Amino acid replacements in a nanobody designed against the winged helix-turn-helix protein DUF2582

The target is the winged helix-turn-helix protein DUF2582 from Fusobacteriota, or possibly one domain of it.

Target sequence: MKYSFEMIGNNAGIIWKTLADKPKQSIVELEKETKLKRDEILLALGWLIKEDKLTYEKIGRGIKFYLK

Starting nanobody (the binder), numbered sequentially rather than by an antibody scheme: QVQLVESGGGLVQAGGSLRLSCAASGFTFSRYVMRWYRQAPGKEREWVAAINKSGSSTYYADSVKGRFTISRDNAKNTVYLQMNSLKPEDTAVYYCNVLELLGGLSSIQYWGQGTQVTVSA

Modelled complex:
């Protein structure tokens, strides 16, 4: 499994557009919506968090992500 | 050209209700997800609710779920927030928001001027 800067950036765009249309999603929901693998989603979320484009809400033991 | 104008805020006792409206102009309203945010004094602005383009799907922050209802009327270019069972912690300026995606990670967010909601104990 090999990750490139271009691949992570492209996946960040996919996640971001998904959250723009469906504003509150868990990782499981993002897997279903985007068909990306969990590792790919986590890297994309990390990218978006570093870019200050996301926040999250802790719901019980789960986490939901949404655009700032 | 894009304008969002919130109204319907006010002073209400805990347990009361308010209905906020956001009148939109300058864009094709029915093509966009609409959102409500709020900002309490000294706190960061936080997301409250969102509604998809058709109005068929709604989304809520956990703190307001079951008490607030977002809706839209695409014929009137208006999004609403019905706030029931209000608590003092709901006191904030409420903002209507629309996000325009420009490609890549570029976007423009448009905000209204906000409407004040004050919930007294």
């Amino acid at each position: 499994m090999k990750y490139s800067f271009e691949m992570i950036g492209n996946n960040a765009g996919i996640i971001w557009k998904t959250l723009a249309d469906k504003p509150k999603q868990s990782i499981v929901e993002l897997e279903k919506e985007t068909k990306l693998k969990r590792d790919e989603i986590l890297l994309a979320l990390g990218w978006l968090i570093k870019e200050d484009k996301l926040t999250y809400e802790k719901i019980g033991r789960g986490i939901k992500f949404y655009l700032k | 050209q894009v304008q969002l104008v919130e109204s319907g805020g006010g002073l209400v006792q805990a347990g009361g209700s308010l209905r906020l409206s956001c009148a939109a102009s300058g864009f094709t309203f029915s093509r966009y997800v609409m959102r409500w945010y709020r900002q309490a004094p000294g706190k960061e602005r936080e997301w409250v609710a969102a509604i998809n383009k058709s109005g068929s799907s709604t989304y809520y922050a956990d703190s307001v779920k079951g008490r607030f209802t977002i809706s839209r009327d695409n014929a009137k270019n208006t999004v609403y927030l019905q706030m029931n069972s209000l608590k003092p912690e709901d006191t904030a300026v409420y903002y209507c928001n629309v996000l325009e995606l420009l490609g890549g990670l570029s976007s423009i967010q448009y905000w209204g001027q906000g409407t004040q909601v004050t919930v007294s104990a």

All structures and changes in binding described here are computed predictions, not measurements.

The first mutant combines Y59W in CDR2 with L99K in CDR3. Y59 rests against the target loop residues K22 and P23, while L99 only grazes target A20 and L67. The pair is predicted to bind more tightly and becomes the current lead. W59 extends the loop contact to K24, and K99 lies against L67 and hydrogen bonds to the backbone of target K68. Binder R35 also gains a hydrogen bond to the target's L19 backbone and contact with P23. The larger ring or the new polar bonds could be responsible; this mutant cannot separate them.

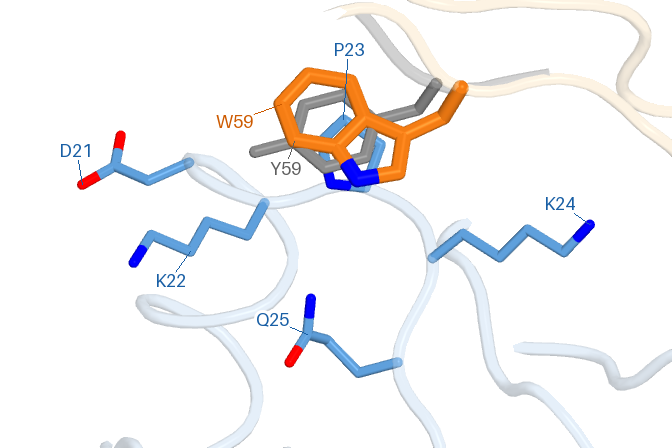
Y59W beside target K22, P23 and K24, with the old side chain gray, the new one orange and target residues blue. Here and below, any dashes link polar atoms that lie close in one sampled model; a bond that most other predictions lack is treated as absent in the text.

L101P and G104S are made together in CDR3, where L101 lies against the target helix at W16 and A20, and G104 skims W16. Predicted binding is about the same, so neither is kept. P101 only brushes target K17, S104 finds no steady partner, and binder L105 loses target L48. New contacts elsewhere, including a salt bridge from binder E44 to target K68, may offset these losses.

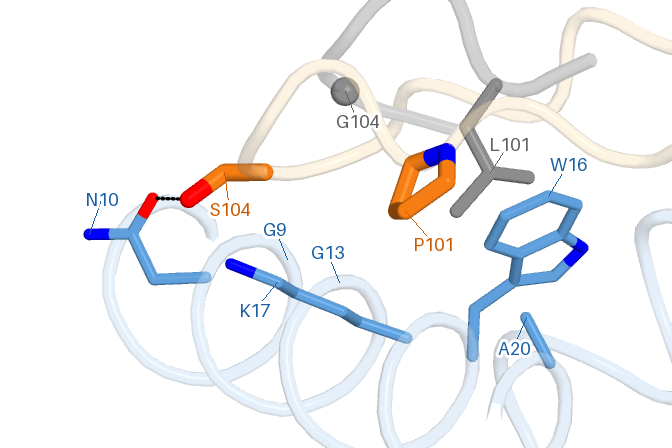
L101P and G104S near target G13, W16, K17 and A20.

Another mutant pairs R35Q in CDR1 with L105I in CDR3. R35 hydrogen bonds to the backbone of target L19 and A20 and touches P23; L105 contacts target W16 and L48, and its backbone bonds to K53. Together the replacements are predicted to be harmless but no help, and the current lead stands. Q35 retains only P23, and binder K99 loses its hydrogen bond, whereas I105 adds contacts with target A12, E51 and K53. Better packing may cancel the lost polar bonds.

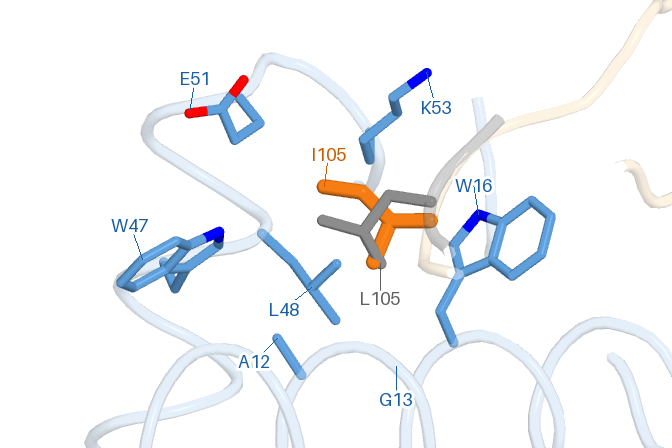
L105I among target A12, W16, L48, E51 and K53.

S107H enlarges a CDR3 serine that sits against target W16. Binding is predicted to change little, and serine stays. The histidine touches both W16 and target K53, but binder L101 loses target A20, and L105 trades W16 and L48 for target W47. The ring seems to rearrange the loop's contacts without a net gain.

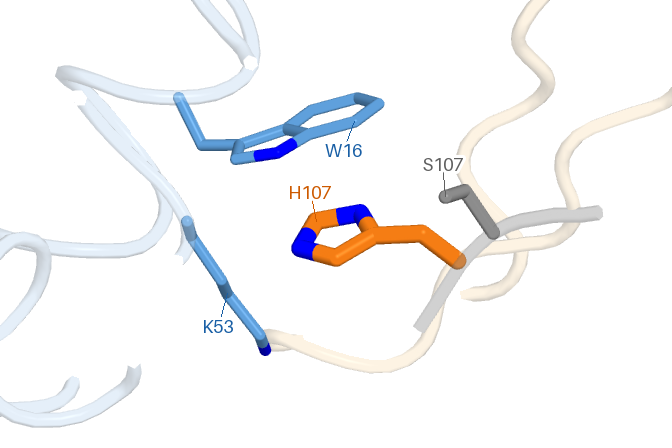
S107H next to target W16 and K53.

L105T puts a smaller, polar side chain in place of the leucine that meets target W16 and L48. This mutant is predicted to bind more tightly and takes over as the current lead. Threonine keeps those contacts and the backbone bond to K53, reaches target A12, and adds hydrogen bonds to target E51 and K53. It probably suits a site of mixed character, offering a methyl group to the nonpolar residues and a hydroxyl to the charged ones.

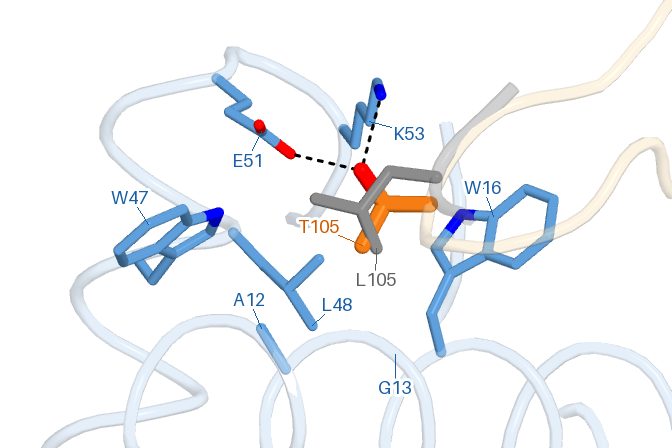
L105T among target A12, W16, L48, E51 and K53.

W59E exchanges the tryptophan covering target K22, P23 and K24 for an acid. The replacement is predicted to be very harmful and is discarded. The complex can no longer be modelled with confidence, so no new contacts can be assigned. Although glutamate might seem a match for the nearby lysines, charge apparently cannot substitute for a broad ring lying on the loop.

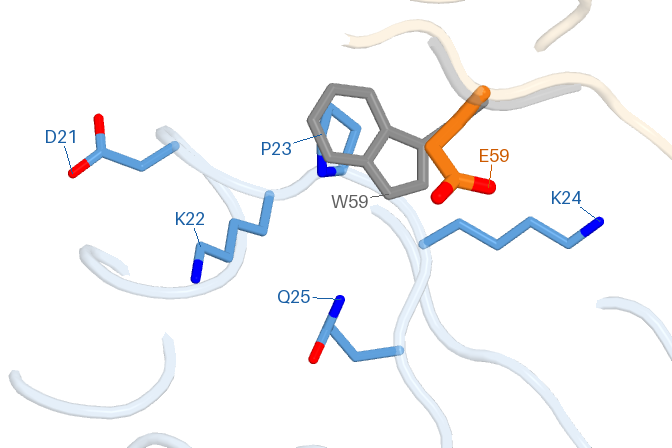
W59E beside target K22, P23 and K24.

K99Q shortens and neutralizes the CDR3 lysine that contacts target L67 and bonds to the K68 backbone. The mutant is predicted to bind more weakly, so lysine is retained. Glutamine makes only glancing contact with target W16, A20 and L67, and binder R35 loses its hold on target L19 and P23. Like the original leucine, it probably lacks the reach and terminal amine that serve the bond to K68.

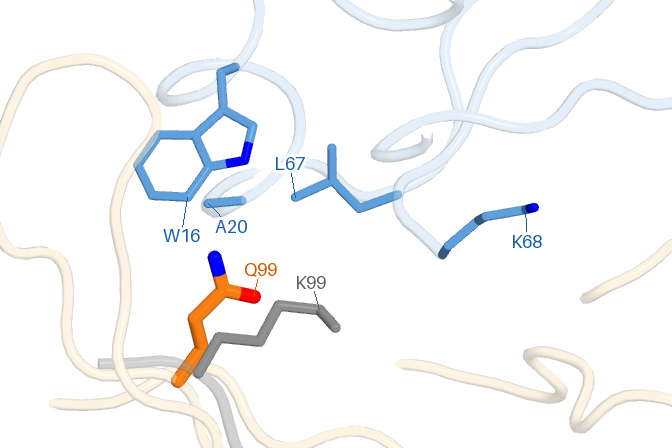
K99Q near target W16, A20, L67 and K68.

W59M offers a flexible, nonpolar chain in place of the ring on target K22, P23 and K24. Much weaker binding is predicted, and the current lead is unchanged. No reliable binding arrangement emerges. Hydrophobicity alone therefore seems insufficient here, and a flat, rigid surface may be what matters.

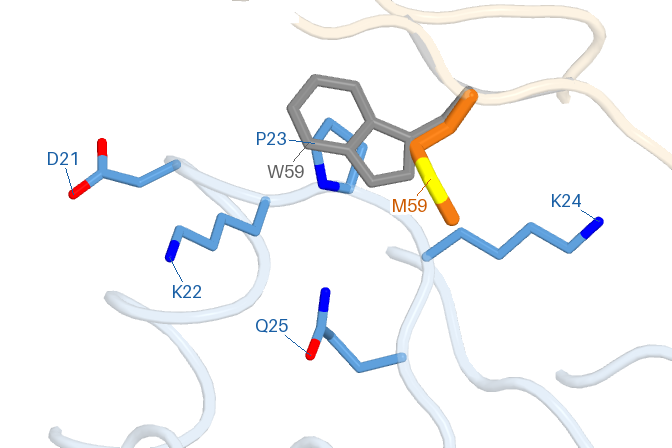
W59M, laid onto the earlier design's pose, beside target K22, P23 and K24.

S106R alters a CDR3 serine that has only marginal contact with target W16 and K53. The replacement is predicted to be neutral and is not carried forward. Arginine is just as loosely associated with those residues, suggesting that this side chain points mostly into solvent.

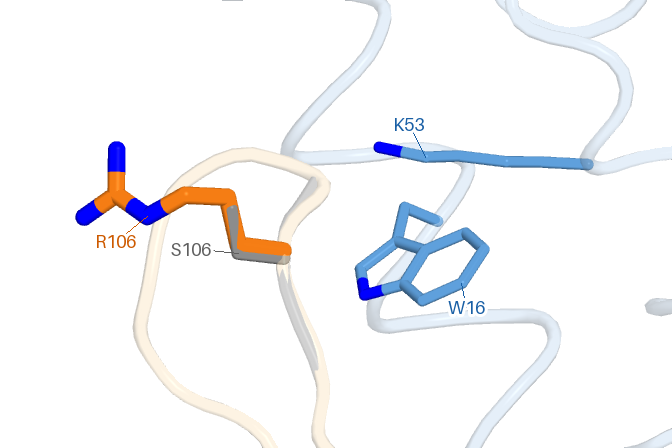
S106R near target W16 and K53.

W59Q tests an uncharged amide at the tryptophan's place against target K22, P23 and K24. This mutant is predicted to bind far more weakly and is set aside. Glutamine still touches P23 and K24 and even hydrogen bonds to the K24 backbone, but it loses K22. The added bond seems a poor exchange for the aromatic surface.

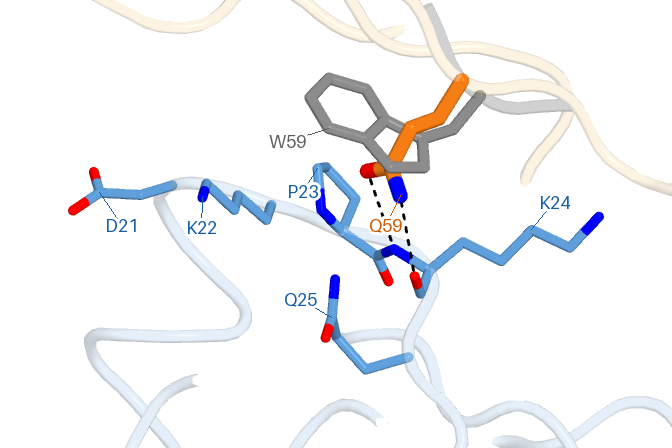
W59Q beside target K22, P23 and K24.

S106P places proline at the serine that skirts target W16 and K53. It is predicted to be harmful and is dropped. Proline itself settles against W16, and some contacts appear elsewhere, but binder L101 loses target W16 and A20, and T105 loses target A12. Its constrained backbone probably bends CDR3 in a way that arginine does not.

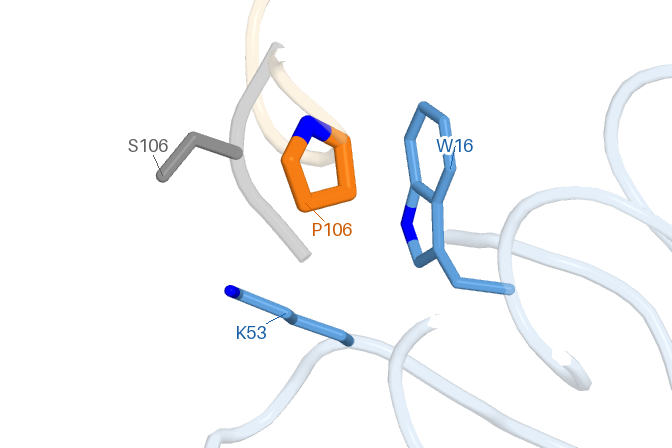
S106P near target W16 and K53.

In CDR1, V33N replaces a valine that rests on target D21. The prediction is for weaker binding, so valine remains. Asparagine hydrogen bonds to the backbone of target A20 but gives up D21, while binder R35 loses target P23 and W59 loses K24. The polar side chain may disturb the close fit of its neighbors around the target loop.

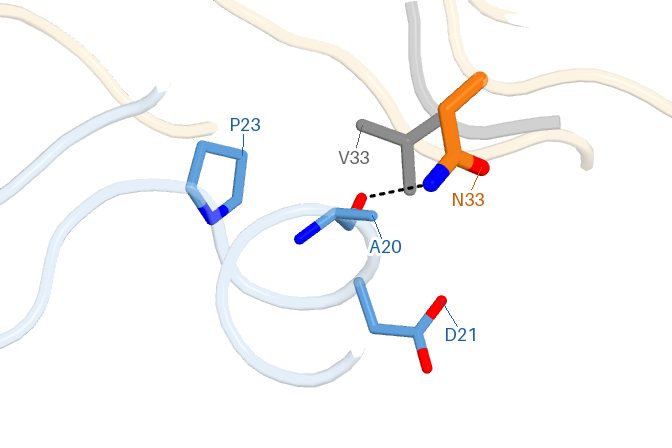
V33N near target A20, D21 and P23.

W59Y restores the starting tyrosine where tryptophan spans target K22, P23 and K24. The reversion is predicted to be harmless, with no gain, and the current lead keeps W59. Tyrosine lies on P23 and K24. Glutamine touches these too, so the difference probably comes from the aromatic ring rather than from which residues are reached. The result also suggests that L99K supplied most of the first mutant's predicted gain, although position 105 has changed since then.

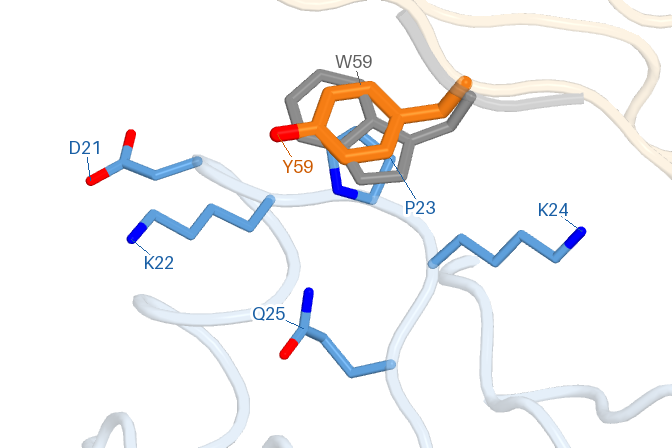
W59Y beside target K22, P23 and K24.

K99P removes the lysine that lies along target L67 and bonds to the K68 backbone. Predicted binding is much weaker, and the mutant is rejected. Its position on the target is too uncertain to describe. Proline cannot donate the hydrogen bond and may also distort the base of CDR3, which would explain why it fares worse than glutamine.

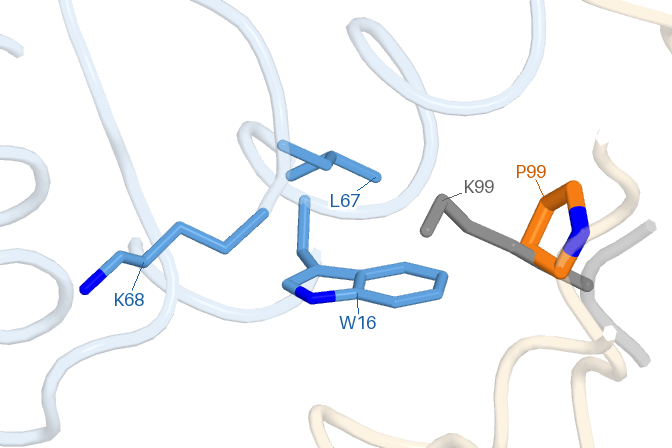
K99P near target W16, L67 and K68.

T105S takes the methyl group from the threonine that contacts target A12, W16 and L48 and bonds to E51 and K53. The mutant is predicted to bind more weakly, and threonine stays. Serine keeps only the backbone bond to K53, and binder L101 loses target A20. The methyl group probably both fills the site and holds the hydroxyl in position, a combination that neither serine nor leucine provides.

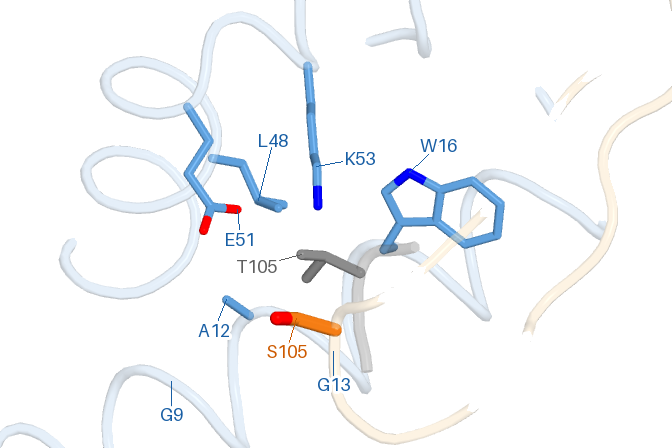
T105S among target A12, W16, L48, E51 and K53.

S106N puts an amide at the serine on the fringe of target W16 and K53. No appreciable change in binding is predicted, and it is not adopted. Asparagine hardly engages either residue, consistent with an exposed position that accepts different polar side chains.

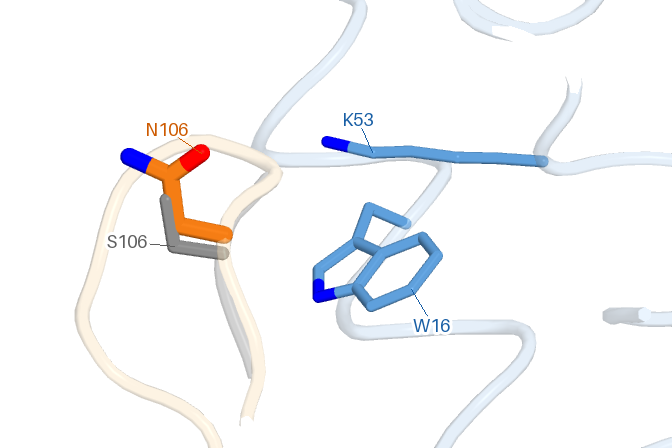
S106N near target W16 and K53.

L101S shrinks the CDR3 leucine lying against target W16 and A20. The replacement is predicted to be helpful and joins the current lead. Serine keeps W16 and loses A20, with nothing new formed, so the contacts do not explain the gain. A small polar residue may simply be easier to accommodate in this part of the loop.

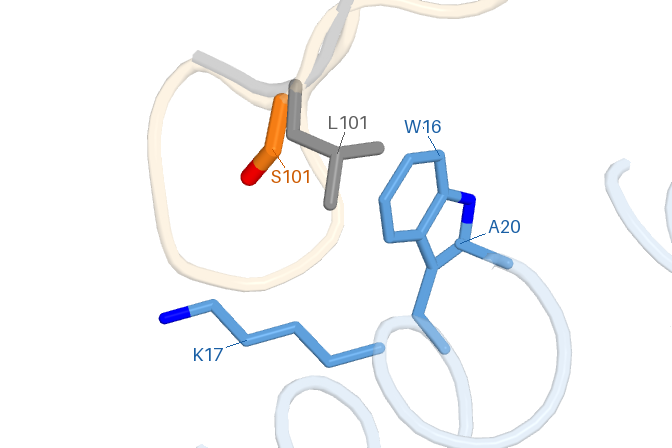
L101S near target W16, K17 and A20.

A50G removes the CDR2 methyl group that presses on target P23. This mutant is predicted to bind more tightly and becomes the current lead. Glycine itself scarcely meets P23, but binder V33 and binder W47 now both contact that proline, and R35 gains contact with target A20. Removing the methyl group probably lets the target loop sit deeper among the surrounding side chains.

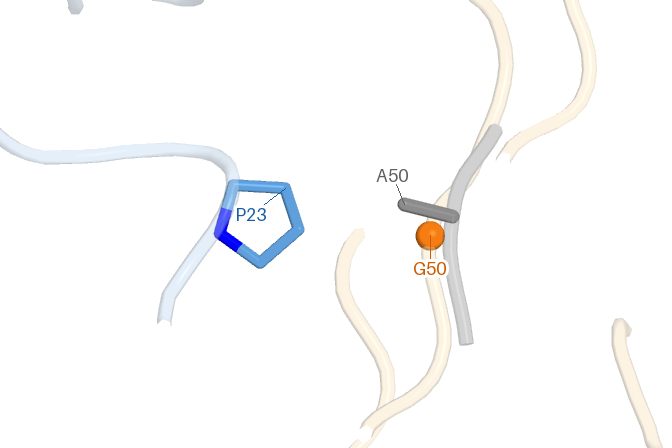
A50G next to target P23.

The best design overall carries A50G, Y59W, L99K, L101S and L105T. It is predicted to bind far more tightly than the starting nanobody, and its interface is modelled with confidence.

Final sequence: QVQLVESGGGLVQAGGSLRLSCAASGFTFSRYVMRWYRQAPGKEREWVAGINKSGSSTWYADSVKGRFTISRDNAKNTVYLQMNSLKPEDTAVYYCNVKESLGGTSSIQYWGQGTQVTVSA

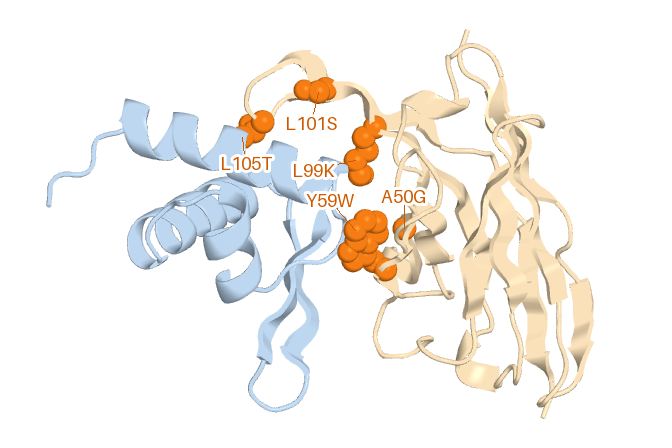
The whole final complex, with the target pale blue, the binder pale orange and the side chains that differ from the start as orange spheres.

Against this target, the predictions favor a close fit around the loop from D21 to K24. On the binder, that means tryptophan or tyrosine at position 59, valine rather than asparagine at 33, and glycine at 50 to leave room for target P23. In CDR3, they favor lysine at 99 to reach the target's K68 backbone, serine over leucine at 101 beside target W16, and threonine at 105, which fits against target A12, W16 and L48 while bonding to E51 and K53. Binder R35 and the framework residues Y37, W47, Y60 and D62, along with Q109, also contribute modelled contacts, but none is tested alone. Position 106 tolerates arginine or asparagine, and 107 histidine, without predicted benefit. The predictions argue most strongly against glutamate, methionine or glutamine at 59 and proline at 99, and also against glutamine at 99, serine at 105 and proline at 106.